Researcher: What surface does this minibinder cover on its target, an oligogalacturonate lyase domain-containing protein from Enterobacterales?

The target sequence is MTGSATVHGVANSDCTKLVGIEIAKSDWTPLNDWQIFHDFFHKGPHCRLLRVDLQTGESRRDPRRENWLGHPIYRPFDDNTVAFCHEGPHDLVDARMWMVNEDGSNVRKVKEHAEGESCTHEFWVPNGSALVYVSYLKGEQGRTVYSFNPDTGENRRGNENAGLFAPDE

The starting binder is MKKSRKEVLKRVDKIVETADDEVIILIAEILFSELKMSVDEFLERYQERFKDNPELWELLLDFLIFNGHSEDDLKEVLEFMKRH

Predicted starting complex, target first:
Amino acid sequence: MTGSATVHGVANSDCTKLVGIEIAKSDWTPLNDWQIFHDFFHKGPHCRLLRVDLQTGESRRDPRRENWLGHPIYRPFDDNTVAFCHEGPHDLVDARMWMVNEDGSNVRKVKEHAEGESCTHEFWVPNGSALVYVSYLKGEQGRTVYSFNPDTGENRRGNENAGLFAPDE
Amino acid sequence: MKKSRKEVLKRVDKIVETADDEVIILIAEILFSELKMSVDEFLERYQERFKDNPELWELLLDFLIFNGHSEDDLKEVLEFMKRH
Repeated sequence: MTGSATVHGVANSDCTKLVGIEIAKSDWTPLNDWQIFHDFFHKGPHCRLLRVDLQTGESRRDPRRENWLGHPIYRPFDDNTVAFCHEGPHDLVDARMWMVNEDGSNVRKVKEHAEGESCTHEFWVPNGSALVYVSYLKGEQGRTVYSFNPDTGENRRGNENAGLFAPDE
Repeated sequence: MKKSRKEVLKRVDKIVETADDEVIILIAEILFSELKMSVDEFLERYQERFKDNPELWELLLDFLIFNGHSEDDLKEVLEFMKRH
């Protein structure tokens, strides 16, 4: 029986839990060639979140999805909220950024993409009050910073002061 | 982190004894990224868990390739596998 490949593992803020992405072995391929990477990117491999409790040693898998998943990130100080992504080209992904509860329930979009929109560079504000990300439209030069409040569901447009929304903290 | 390297490793060592293969690989990523453990150090520490488990070796190689680890890291794993 062939297992799955695991990628993109991260710990929560106090290192008591891990979350990562498990890719079905049947969908996995070496990504050592641009054409192979491109084909994988458009394929949408079947992935699921893999969760580990470091205190008990117990693990749990979320339901498998029909998307390449990536970048799971625990919300600071709220282990019941995990942000993650659906990866793929912008014309095949109607929402890249998602959230899910610790028990796998309440899977939800952070932002529904407008036509030609891409959302990238997501990170949690250190106190966990918002997920910050960058949005841009295909063919346009401008990039817009937004913050998503997971408690209200509101996306707010950031100001032009990059220091307030700098991803590097 | 708030915990010493020794304390984190003690907790992880216990989990590795019983965790399934995919959890082992998730732990490896955390050890490489958070504790800056080298691939060679990881293999030396946990080689008994890999013994007689070719699927786990394959998963580790898949992980290293997928995440763009160096050719030297891959060679270390392959050489370690020969010693089993």

Modeller: It covers a set of strands and their neighbouring loops. Binder helix 2 lays V23, L26 and I30 over a hydrophobic patch that includes target L18, L50 and V52, while helix 4 reaches target V7 and W28. Acidic binder residues pair with target K25 and R61. All structures and outcomes here are computed rather than measured, so real binding may differ.

Researcher: What happens with V23L and E58A?

Modeller: They bring a large predicted loss. Binder V23 originally rests on target L50 and V52, and E58 in helix 4 forms a salt bridge with target K25. The edited binder cannot be placed reliably, and the two effects cannot be separated.

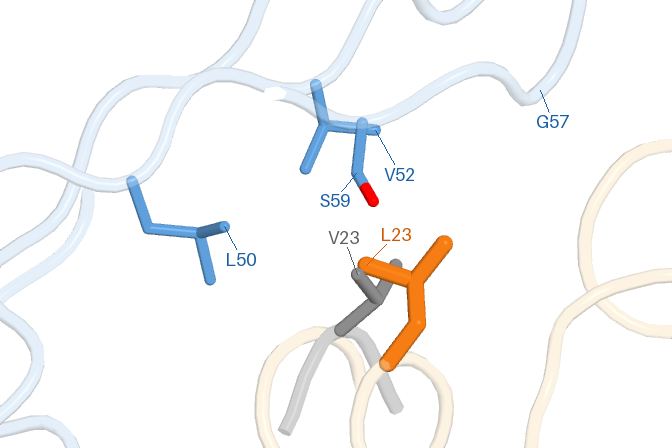
Binder V23L near target L50 and V52, with the old side chain gray, the new one orange and target residues blue. In every panel, a dashed line is a polar contact in that particular model; the discussion ignores those that don't recur across predictions.

Researcher: And V23L with R11Y?

Modeller: This pair comes out far behind in the prediction, again without a dependable pose. Binder R11 in helix 1 only grazes target C15, T16 and L54 beforehand. Since both steps share V23L, leucine may fit poorly where the smaller valine sits, though it is never tested alone.

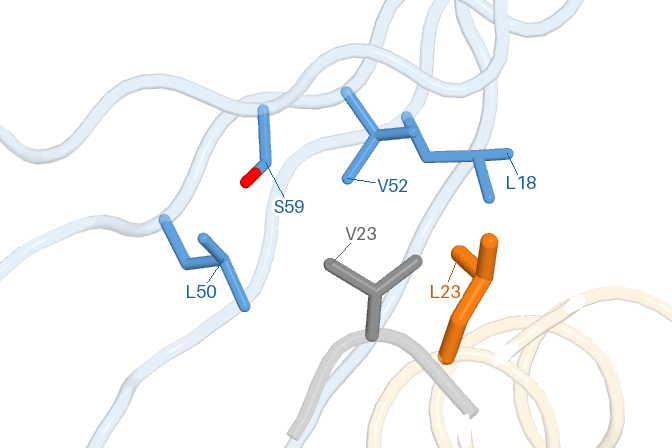
Binder V23L beside target L18, L50 and V52.

Researcher: How do I15Y, D20T and F66I fare?

Modeller: They are expected to reduce affinity sharply. In the starting binder, I15 in helix 1 meets target L54 and G57, loop residue D20 pairs with target R61, and F66 in helix 4 covers target V7, W28 and L31. With all three altered and no trustworthy pose, the cause stays open.

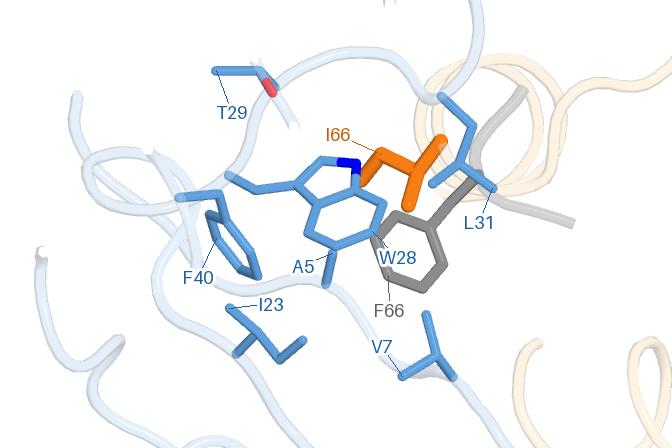
Binder F66I among target V7, W28 and L31.

Researcher: What about E55A alone?

Modeller: The prediction is essentially unchanged, so the starting design remains the current lead. Binder E55 in helix 4 only brushes target T2, and alanine has no lasting contact, suggesting that this glutamate contributes little.

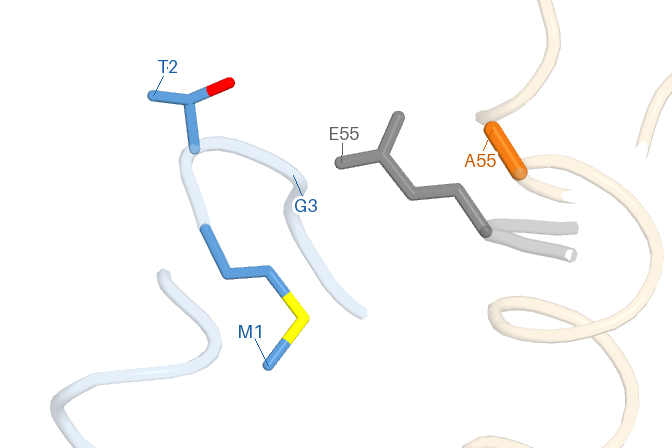
Binder E55A near target M1, T2 and G3.

Researcher: What does L26F do?

Modeller: It causes a large predicted loss. Binder L26 sits centrally, against target T6, G9, L18, V19 and L50. Phenylalanine is also hydrophobic, but its rigid ring is probably too bulky here, although there is no reliable pose to confirm that.

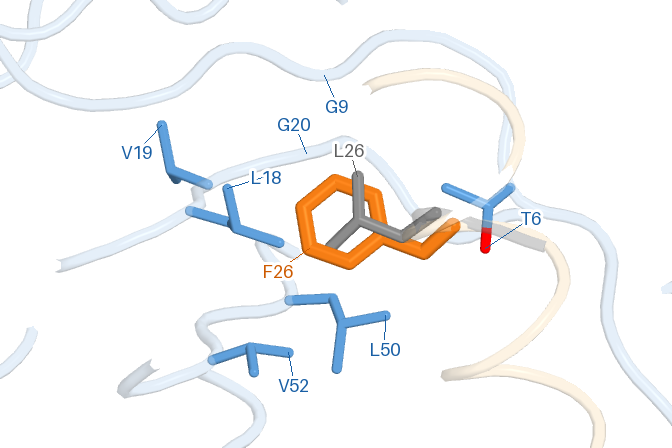
Binder L26F with target T6, G9, L18, V19 and L50.

Researcher: And M1H together with F66E?

Modeller: They come out level in the prediction and are not kept. Binder M1 touches target C15, which histidine no longer holds. Glutamate at binder position 66 keeps target W28 but gives up V7 and L31. The contacts don't explain why that costs so little.

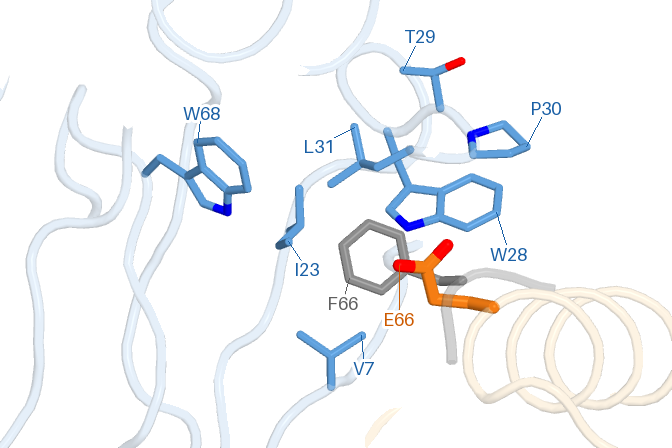
Binder F66E beside target V7, W28 and L31.

Researcher: What comes of E22D, E29A and E55I?

Modeller: Expected affinity hardly moves, and the current lead stands. In binder helix 2, the shorter D22 keeps the salt bridge to target R61 but loses hydrogen bonds to S4 and T6. Binder A29 drops glutamate's hydrogen bonds to the backbone of target H8 and G9, and binder I55 stays peripheral. New packing elsewhere, including binder F63 on target V7, may compensate.

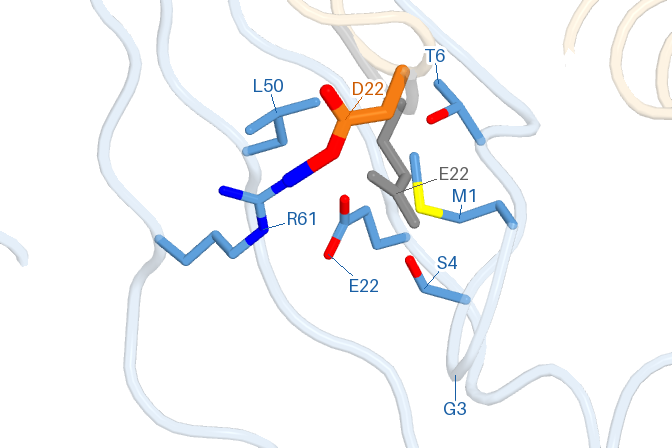
Binder E22D near target S4, T6, E22 and R61.

Researcher: How about E29A with I65K?

Modeller: This step gives a large predicted gain and becomes the current lead. Binder position 29 again loses its bonds to target H8 and G9, while position 65 in helix 4 merely shifts from skimming target P30 to skimming W28. Elsewhere, binder L59 now meets target K25, and binder F63 and N67 engage target V7, through packing and a hydrogen bond to its backbone respectively. Helix 4 may be seating better, but neither edit can take the credit alone.

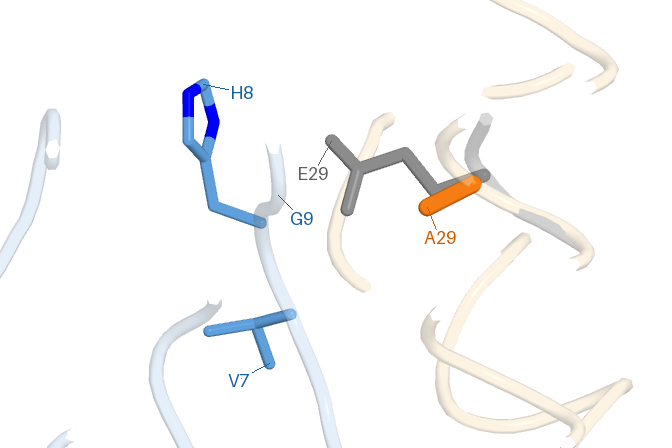
Binder E29A alongside target V7, H8 and G9.

Researcher: From there, what does E22F do?

Modeller: It is expected to reduce affinity greatly. Binder E22 pairs with target R61, and its backbone hydrogen-bonds to target T6. Phenylalanine loses both and simply lies against target G3 and S4, while binder N67 also loses its bond. Those polar links apparently outweigh any repulsion from the target's own E22 nearby.

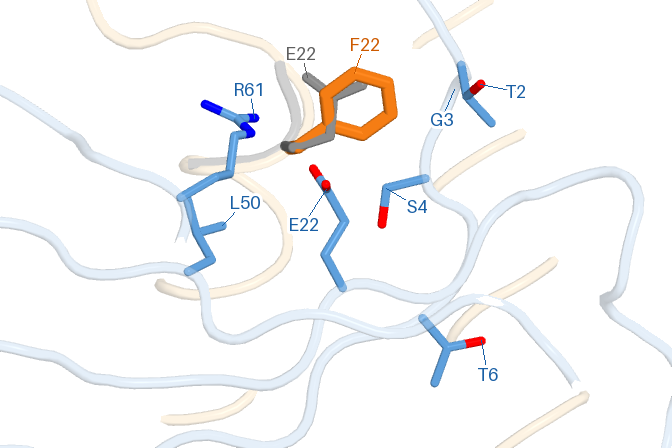
Binder E22F with target G3, S4, T6 and R61.

Researcher: And D62F, F63Y and K65H?

Modeller: The predicted result is about even, so none is carried forward. In helix 4, binder position 62 trades a salt bridge with target K25 for packing on A5 and V7, while keeping W28, plausibly a fair exchange. Binder Y63 stays on target V7, and binder H65 has no persistent partner.

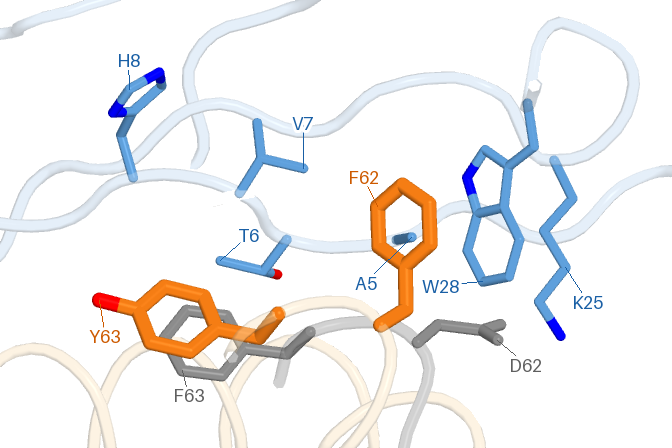
Binder D62F and F63Y near target A5, V7, K25 and W28.

Researcher: What follows from R11F, F63I and F66N?

Modeller: The design comes out behind in the prediction. Binder position 11 swaps a hydrogen bond to the backbone of target C15 for packing on L54 and Q55. Binder I63 loses target V7. Where binder F66 covers target V7, I23, W28 and L31, asparagine retains only W28. Thinner hydrophobic coverage may contribute, but no edit is isolated.

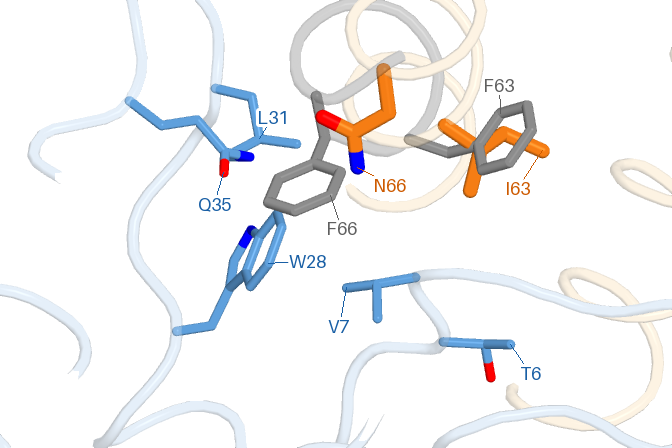
Binder F66N and F63I near target V7, W28 and L31, with the old binder laid onto the new pose.

Researcher: What about F66Y by itself?

Modeller: It is expected to enhance affinity, and it joins the current lead. The binder's ring still covers target V7, I23 and W28, exchanges L31 for H8, and gains a hydrogen bond to target W68. Tyrosine probably suits this site because it preserves aromatic packing while offering a hydroxyl to a polar partner.

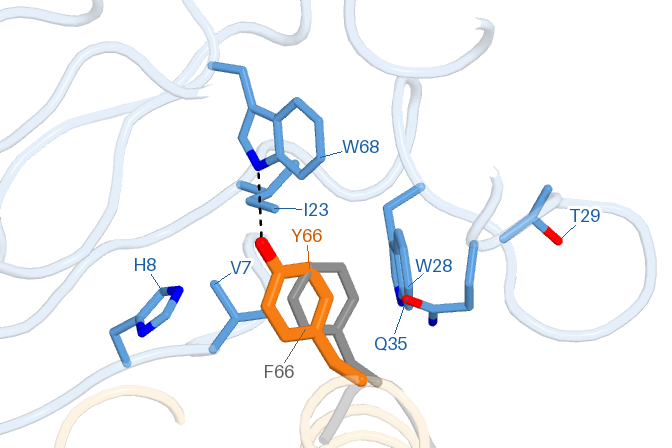
Binder F66Y among target V7, H8, I23, W28 and W68.

Researcher: How do R11E and Y66M compare with that?

Modeller: They fall far behind in the prediction. Binder R11 bonds to the backbone of target C15 and leans on L54, whereas glutamate hardly reaches the target. Binder M66 keeps target V7 and W28 but loses H8, I23 and the W68 bond. Either edit, or both, could be responsible.

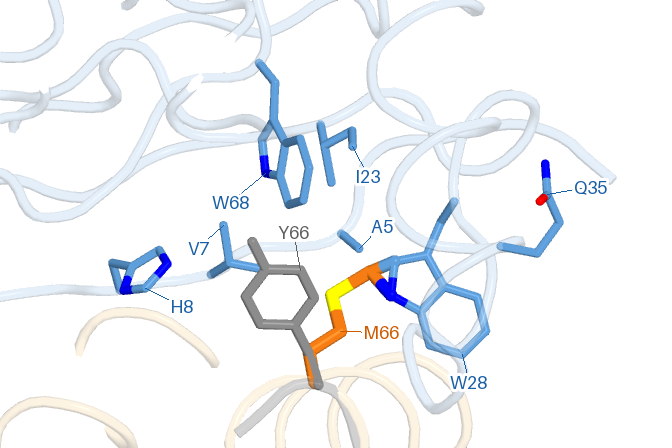
Binder Y66M with target V7, H8, I23, W28 and W68.

Researcher: And K3L, E34Q and K75E?

Modeller: There is no appreciable predicted change, and they are set aside. In the binder's opening loop, L3 rests on target C15 as lysine does. Binder position 34 in helix 2 turns a faint touch on target A11 into a hydrogen bond to its backbone, without evident benefit. Binder position 75 in helix 5 has no stable contact either way.

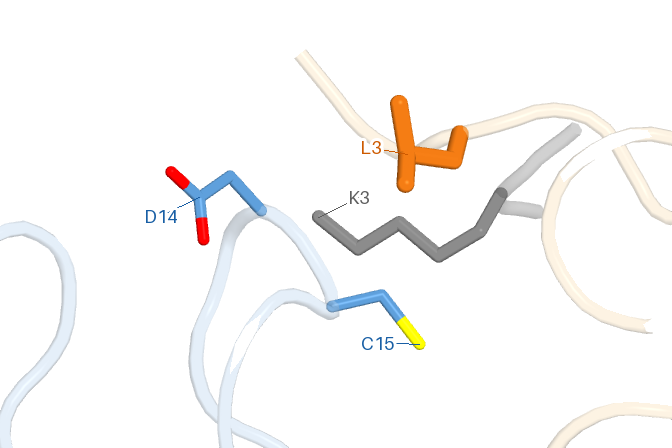
Binder K3L near target D14 and C15, with the old binder overlaid on the new pose.

Researcher: What do K2R, K3L and D62I give?

Modeller: They give a predicted gain, and all are kept. Binder position 2, previously unengaged, now hydrogen-bonds to the backbone of target S13 and lies along D14 and C15. Binder L3 keeps target C15 and adds T16 and a backbone-to-backbone bond with D14. Binder I62 retains target W28 and adds A5. Closer pairing of the loops and extra hydrophobic contact may both help, but their shares are unknown.

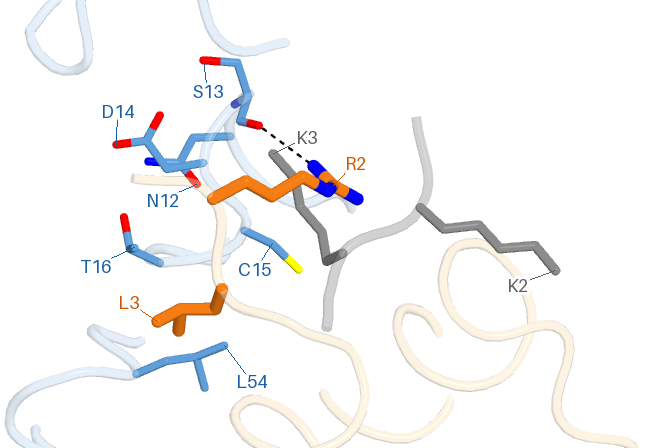
Binder K3L and K2R beside target S13, D14, C15 and T16, with the old binder superimposed on the new pose.

Researcher: Which design is best overall?

Modeller: The one carrying K2R, K3L, E29A, D62I, I65K and F66Y. It comes out far ahead of the start in the prediction, with a confidently modelled interface.

Its sequence is MRLSRKEVLKRVDKIVETADDEVIILIAAILFSELKMSVDEFLERYQERFKDNPELWELLLIFLKYNGHSEDDLKEVLEFMKRH

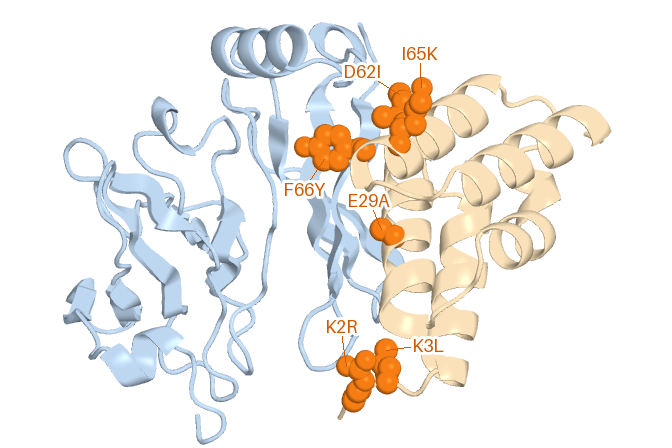
The final complex, with the target pale blue, the binder pale orange and side chains that differ from the start as orange spheres.

Researcher: So what does this target want from a binder?

Modeller: The predictions favor aliphatic side chains at binder positions 23, 26 and 30, over target L18, L50 and V52, with an acid at binder position 22 facing target R61. On helix 4, they favor hydrophobic residues at 59, 62 and 63 around target A5, V7 and W28, and N67 bonding to the target backbone. The clearest single preference is tyrosine at binder position 66, reaching target W68. Binder A29 with K65, and R2 with L3 and I62, are supported only as groups.

The predictions argue against phenylalanine at binder positions 22 and 26. Less certainly, they also disfavor enlarging binder V23 to leucine, or giving up R11 and the aromatic ring at 66 together.